# Designing a minibinder against a Bacillales lipoprotein

The target was a lipoprotein from Bacillales, possibly just one domain of it: MKTIKRILFICSIPFLLSACITEEYGLLNASTEDIQEMLDKNQTGFVLIKDEEGSQLLRNAEKAFLEKEQPAMQFDVFRNDASNENEDGLSNNPFRHSMPNVNTVYYINKGNVVEEYDLELSLDNQQETLEEFIEIAGDSHEQ

The starting binder was: QEEEEETEEERRERLRQRWREQYQRQRPPKFLHSPKLKSLFEKYKPEVIAANAALEAGGSASSGGLPPGLTPALLGLLIHYYRRMLLVQQQQ

A model of the two together, with the target as the first chain:
């Protein structure tokens, strides 16, 4: 009887190593410092300011950014790791000067907030309209 | 010092609710100008205003017959833009 060695198990490990530097899309958690750096260094990108987790509004927003293959930094104004507590331990929005609305997607072009989309002012086809926003914002301000 | 009746999760939810109430009272009146969306809104203004009025009356947005280049997704985005503009104007 011929012996057959099982070597298929070895192939799975190299498969994982090839993904270590891949751009991520969708809603990516960001610190206060990450967003402040974008503003200070005249960077460009999407920022979602939020005050909740796991809502259908946020799931639809993530789907839109995934579909358009774009990242957005997301910032929860109640995250204590953002060091935004006031006297009562309430978190506040450190970006309220330029990005004051929660559950709102902003587009920053070279450090300036120039576009907004309010997820709470939604229509029946919110995912599709947000996808259109992502495309129009990116096209309008790239060059 | 009688705070042990409230779990950490309940405290966090209470603070979140208080913050939302405070945020709604402090909502800024400003509207971000978007040259691209403004240009598109001006191009399709009659269609956007009509569609918004239909939606507010309990109907659907404009039926077929939209001009070339005004997809349903773009119309929805421009209605959103228009509604944001109106909200800012109401705070004047």
């Amino acid at each position: 009887m011929k012996t057959i060695k099982r070597i298929l198990f070895i192939c799975s490990i190299p498969f994982l190593l090839s993904a270590c530097i891949t751009e991520e899309y969708g809603l990516l958690n960001a610190s206060t410092e990450d967003i402040q750096e974008m503003l200070d260094k005249n960077q460009t990108g999407f920022v979602l300011i939020k005050d909740e987790e796991g809502s259908q509004l946020l799931r639809n927003a993530e789907k839109a950014f995934l579909e358009k293959e774009q990242p957005a930094m997301q910032f929860d104004v109640f995250r204590n790791d953002a060091s935004n507590e006031n006297e009562d331990g309430l978190s506040n929005n450190p970006f309220r000067h330029s990005m004051p609305n929660v559950n709102t997607v902003y587009y920053i072009n070279k450090g300036n907030v120039v576009e907004e989309y309010d997820l709470e002012l939604s229509l029946d086809n919110q995912q599709e309209t947000l996808e259109e926003f992502i495309e129009i914002a990116g096209d309008s301000h790239e060059q | 010092q009688e705070e042990e009746e409230e779990t950490e999760e309940e405290r966090r939810e209470r603070l979140r609710q208080r913050w939302r109430e405070q945020y709604q009272r402090q909502r800024p009146p400003k509207f971000l100008h978007s040259p691209k969306l403004k240009s598109l809104f001006e191009k399709y203004k009659p269609e956007v205003i009509a569609a918004n009025a239909a939606l507010e009356a309990g109907g659907s947005a404009s039926s077929g017959g939209l001009p070339p280049g005004l997809t349903p997704a773009l119309l929805g985005l421009l209605i959103h833009y228009y509604r944001r503009m109106l909200l800012v104007q109401q705070q004047q």

All structures and binding effects here were computed, and none was measured.

## Helix 1 and helix 3

Trial 1 combined R16V, R20N and A73N, and our model estimated that they greatly diminished binding relative to the starting design, our first reference. No reliable pose emerged. Binder Arg16 and Arg20 had formed salt bridges with target Asp76 and Asp51, respectively, while binder Ala73 lay against target Glu128. Removing two positive charges from an acidic patch may have hurt, though no swap was tested alone.

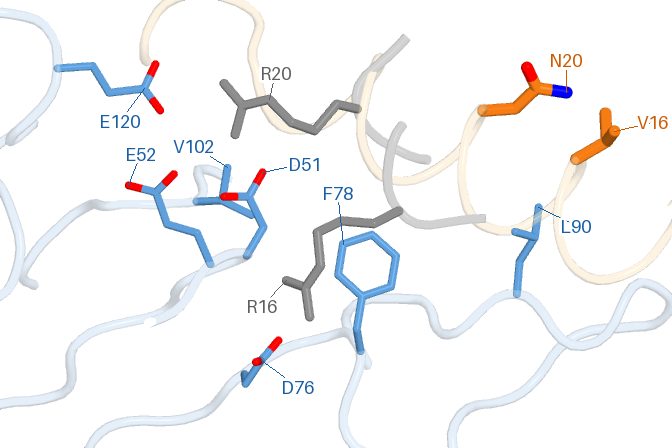
R16V and R20N laid onto the reference pose near target Asp51, Asp76 and Phe78, with old side chains gray, new ones orange and target residues blue. Dashes in these pictures mark polar contacts in a single prediction; the text counts only contacts that most of the models share.

Trial 2 made F31K and H80N, and one would expect this variant to bind more tightly. It became the reference. Binder position 31 only grazed target Glu116, before and after. Like the histidine, the smaller binder Asn80 touched target Tyr117 and hydrogen-bonded to the Asp118 backbone. The pose shifted, and binder Lys30 gained a salt bridge to target Asp118 as binder Arg84 lost one, so the cause was unclear.

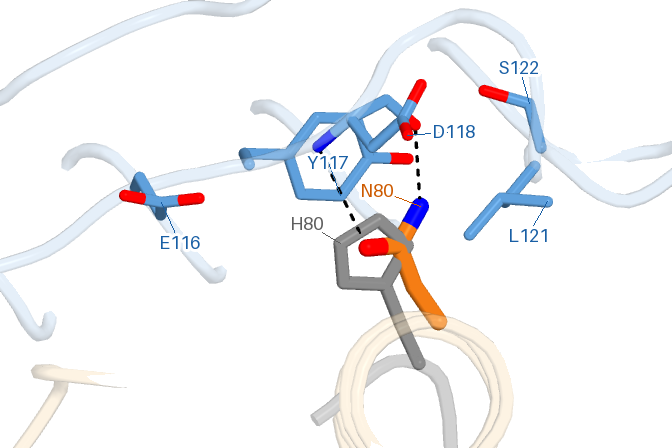
H80N beside target Tyr117, Asp118 and Leu121.

Trial 3 introduced R16M, G76R and L87F, flagged for a large predicted affinity loss, and was discarded without a dependable pose. Methionine could not keep binder Arg16's salt bridge to target Asp76. The other swaps added bulk near target Leu123 and Leu121 and may have crowded helix 3.

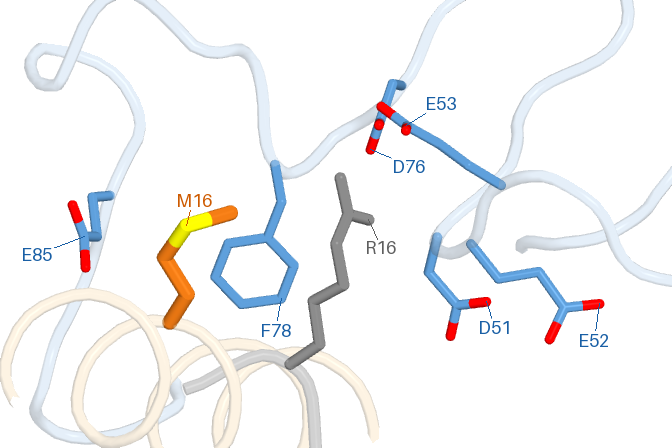
R16M laid onto the reference pose near target Asp51, Asp76 and Phe78.

With Q24R and T71S in trial 4, the complex was predicted to form about as readily, so the reference stayed. Binder Arg24 bridged to target Asp51 and Glu120, where glutamine had made no lasting contact, and binder position 71 stayed clear of the target. Even well-matched charges brought no net benefit here.

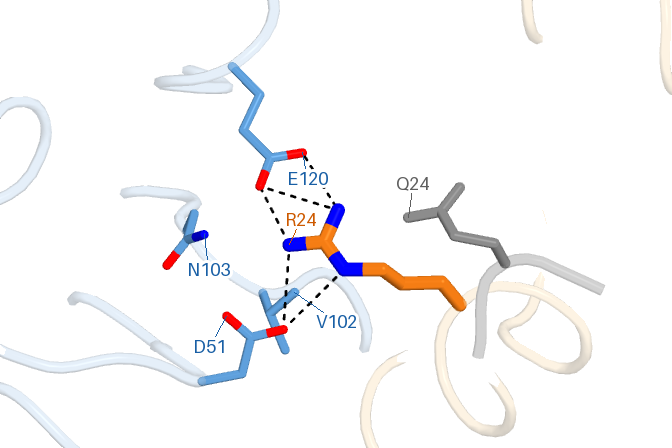
Q24R with target Asp51 and Glu120.

Trial 5 brought in R16Y, P29V and I79W, which our model estimated boosted binding, and all three entered the reference. Binder Tyr16 gave up the salt bridge to target Asp76 but hydrogen-bonded to Asp51 and packed against it and Phe78. Binder Trp79 covered target Leu121, Ser122 and Leu123, whereas isoleucine had reached only Leu123. Binder Val29 made no lasting contact. The two aromatic rings plausibly helped by burying more surface.

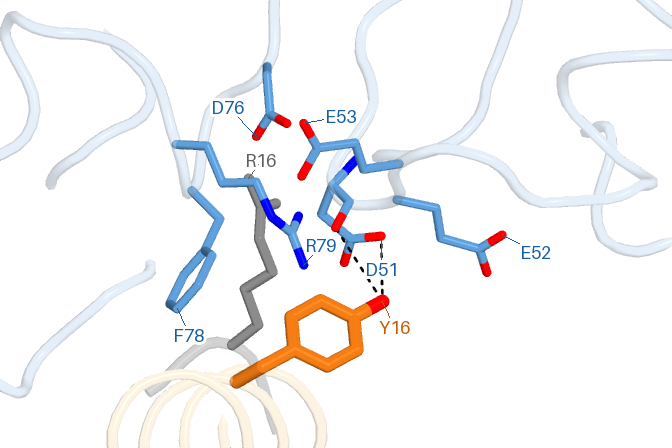
R16Y among target Asp51, Asp76 and Phe78.

## Helix 1 and the loop along the target strand

Trial 6 applied Y16R, S34H and W79I, and one would expect weaker binding from this variant, which was set aside. Binder Arg16 regained target Asp76 but lacked tyrosine's packing on Asp51, and binder Ile79 lost steady contact with the target. Binder His34 added packing on target Val114, apparently too little to compensate.

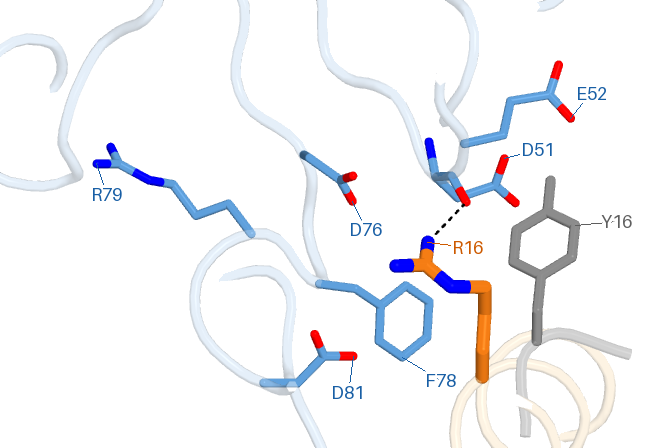
Y16R near target Asp51, Asp76 and Phe78.

Trial 7 repeated only Y16R and S34H, and was flagged for a predicted affinity loss and dropped. Binder His34 now made a backbone-to-backbone hydrogen bond with target Val114, while binder Arg16 again traded packing on target Asp51 for the Asp76 bridge. Since binder Trp79 was intact, its removal was not needed for a decline.

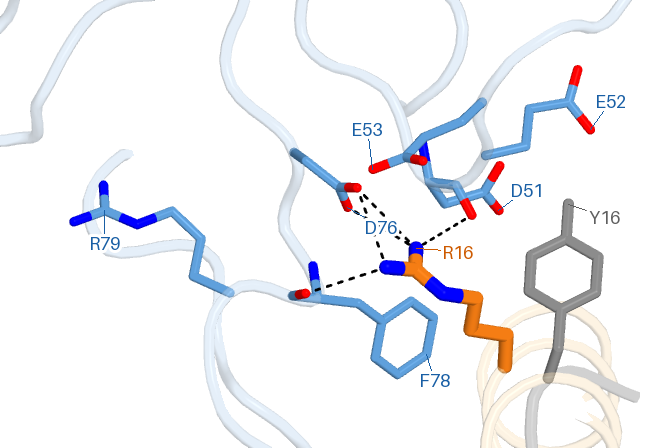
Y16R with target Asp51, Asp76, Phe78 and Arg79.

With Q24R, H33K and S34H in trial 8, the complex was predicted to form more readily, and this became the reference. Binder Arg24 bridged to target Asp51 and Glu120 and packed on Val102. Where serine had only packed on target Glu115, binder His34 also hydrogen-bonded to it, paired backbones with Val114 and touched Glu116. Binder position 33 still only brushed target Val114.

Both Q24R and S34H had appeared earlier without an improvement, so the combination may have mattered. Histidine's presence here also pointed to Y16R as the likelier problem in trial 7.

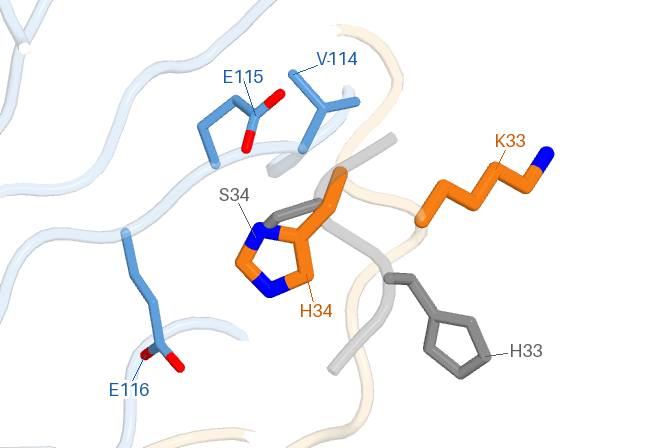
S34H and H33K along target Val114, Glu115 and Glu116.

## The contacts around target Leu123 and Glu128

Trial 9 tested K30M, L55F and A73E, and our model estimated that they sharply diminished binding. The variant had no trustworthy pose and was dropped. Binder Lys30 had rested on target Ser98 and Pro100, and binder Leu55 on target Leu123. Replacing binder Ala73 with glutamate would put a negative charge beside target Glu128, a plausible source of repulsion.

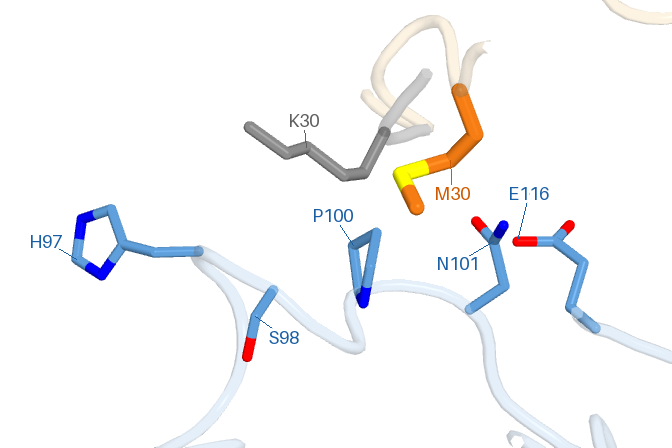
K30M near target Ser98 and Pro100.

Trial 10 made R11V, L55F and L77F, and one would expect much weaker binding, so the reference stood. Binder Val11 lost arginine's salt bridge to target Glu85, while binder Phe55 still touched target Leu123. Binder Phe77 kept target Tyr117 and Phe133 but exchanged Glu132 for Ile136. The pose shifted and helix 1 lost contacts with target Arg79, suggesting that the larger rings may have changed how the binder sat.

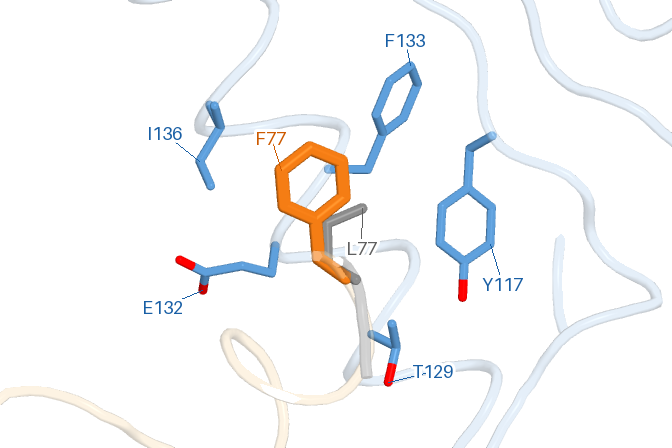
L77F among target Tyr117, Glu132, Phe133 and Ile136.

## The aromatic contacts and their neighbors

Trial 11 combined Y23M, L32E and A73L, flagged for a severe predicted affinity loss. It gave no credible pose and was not kept. Binder Tyr23 had packed against target Phe78, Leu90, Pro100 and Val102 and hydrogen-bonded to Asn93 and the Pro100 backbone, a double role methionine is poorly equipped for. L32E put an acid next to target Glu115 and Glu116, and A73L added bulk against target Glu128. Any of these could have been responsible.

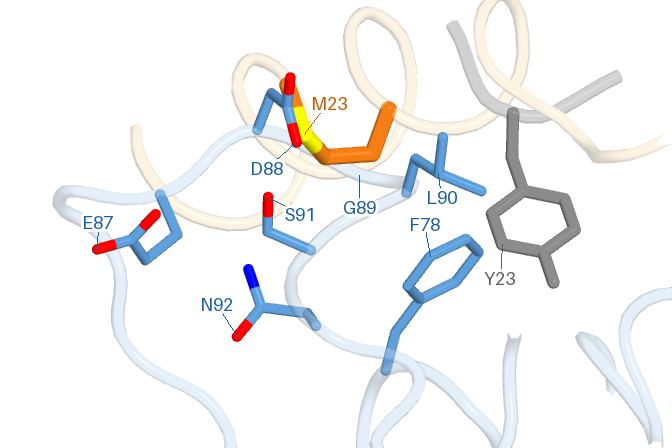
Y23M laid onto the reference pose near target Phe78, Gly89 and Leu90.

With L55V and N80H in trial 12, the complex was predicted to form less readily, and neither swap was kept. The shorter binder Val55 scarcely reached target Leu123. Binder His80 retained asparagine's hydrogen bonds to the target Asp118 and Leu121 backbones and even added packing on Leu121, but the pose moved and helix 1 lost contacts with target Arg79 and Glu85. This agreed with trial 2 in favoring asparagine, without isolating it.

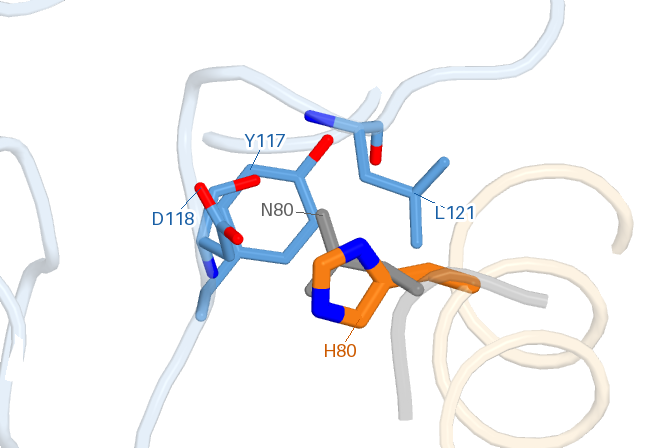
N80H beside target Tyr117, Asp118 and Leu121.

Trial 13 introduced K30Q, L32S and W79M, which our model estimated diminished binding, leaving the reference in place. Binder Gln30 and Ser32 made new hydrogen bonds, to target Glu116 and the Ser98 backbone, and to Glu115, respectively. However, binder Leu32's packing across target Tyr106 and Val113 through Glu116 vanished, binder Met79 made no lasting contact, and the pose shifted. The polar gains probably could not replace the buried surface.

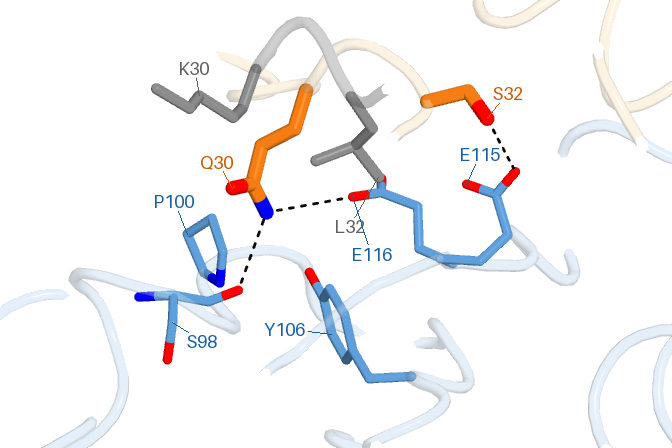
L32S and K30Q near target Ser98, Tyr106, Glu115 and Glu116, with the old binder laid onto the new pose.

Trial 14 applied Y23R, L75F and L77I, and one would expect this variant to bind far more weakly. It was discarded with no reliable pose. Arginine removed binder Tyr23's ring from a largely nonpolar site, and isoleucine changed the shape of binder Leu77 against target Tyr117 and Phe133. Binder Leu75 had no regular target contact, so any effect there was probably indirect.

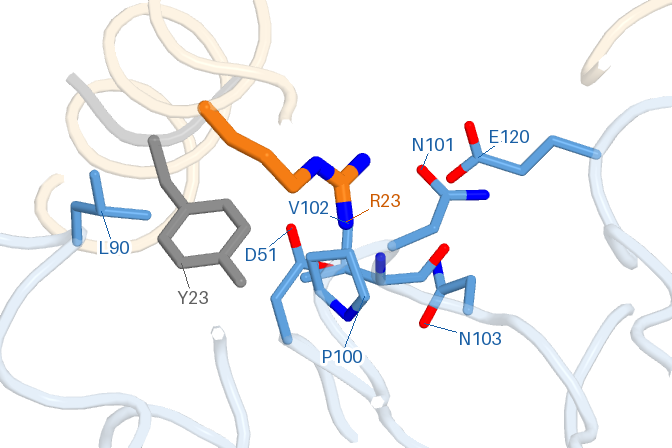
Y23R laid onto the reference pose near target Leu90, Pro100 and Val102.

Trial 15 paired L55V with W79I, was flagged for a large predicted affinity loss, and was dropped. Binder Val55 still touched target Leu123, but binder Ile79 reached only that residue, giving up Leu121 and Ser122. Helix 1 also lost contacts with target Asn84 and Glu85. As in trials 6 and 13, a smaller side chain failed to cover tryptophan's footprint.

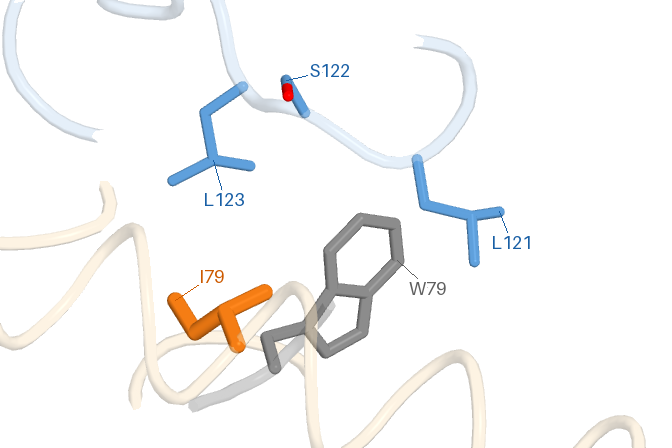
W79I against target Leu121, Ser122 and Leu123.

With W19L, L32W and R83W in trial 16, the complex was predicted to form far less readily, and the reference stayed. Binder Trp19 had packed on target Phe78 and along the stretch from Asn84 to Asn92, hydrogen-bonding to the Glu87 backbone. Leucine kept only Phe78. Binder Trp32 touched only target Val113 and Glu116, covering less than leucine despite its size. Binder Trp83 gained packing on target Leu121, apparently not enough to offset these losses.

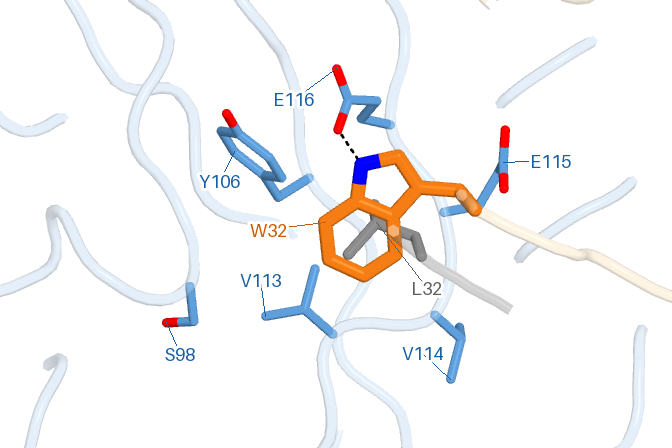
L32W near target Tyr106, Val113, Glu115 and Glu116.

## What this target wants

The best design came from trial 8 and carried R16Y, Q24R, P29V, F31K, H33K, S34H, I79W and H80N. It had a confidently modelled interface and was predicted to bind far better than the start.

Its sequence was: QEEEEETEEERRERLYQRWREQYRRQRPVKKLKHPKLKSLFEKYKPEVIAANAALEAGGSASSGGLPPGLTPALLGLLWNYYRRMLLVQQQQ

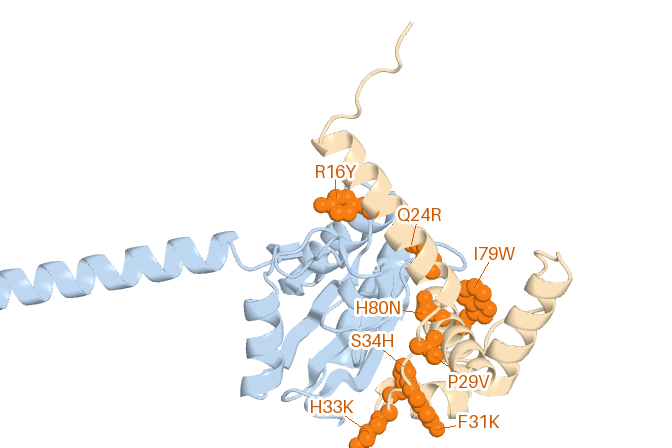
The whole final complex, with the target pale blue, the binder pale orange and the side chains that differ from the start as orange spheres.

Since swaps always came in groups, individual preferences remained inferences. On binder helix 1, the predictions favored aromatic Tyr16, Trp19 and Tyr23 around target Phe78. Around these sat binder Arg11, Arg20 and Arg24, matching target Glu85, Asp51, Glu52 and Glu120.

In the binder loop, they favored nonpolar Leu32 and hydrogen-bonding His34 along target Val113 through Glu116. On binder helix 3, they favored small Ala73, Leu77 against target Tyr117 and Phe133, broad Trp79 over target Leu121 through Leu123, and compact Asn80 against the target backbone. Binder Leu55 on helix 2 also met target Leu123.

The predictions disfavored variants that removed the binder's aromatic anchors, placed acids beside target glutamates, enlarged binder Ala73, or resized or reshaped binder Leu32, Leu55 and Leu77.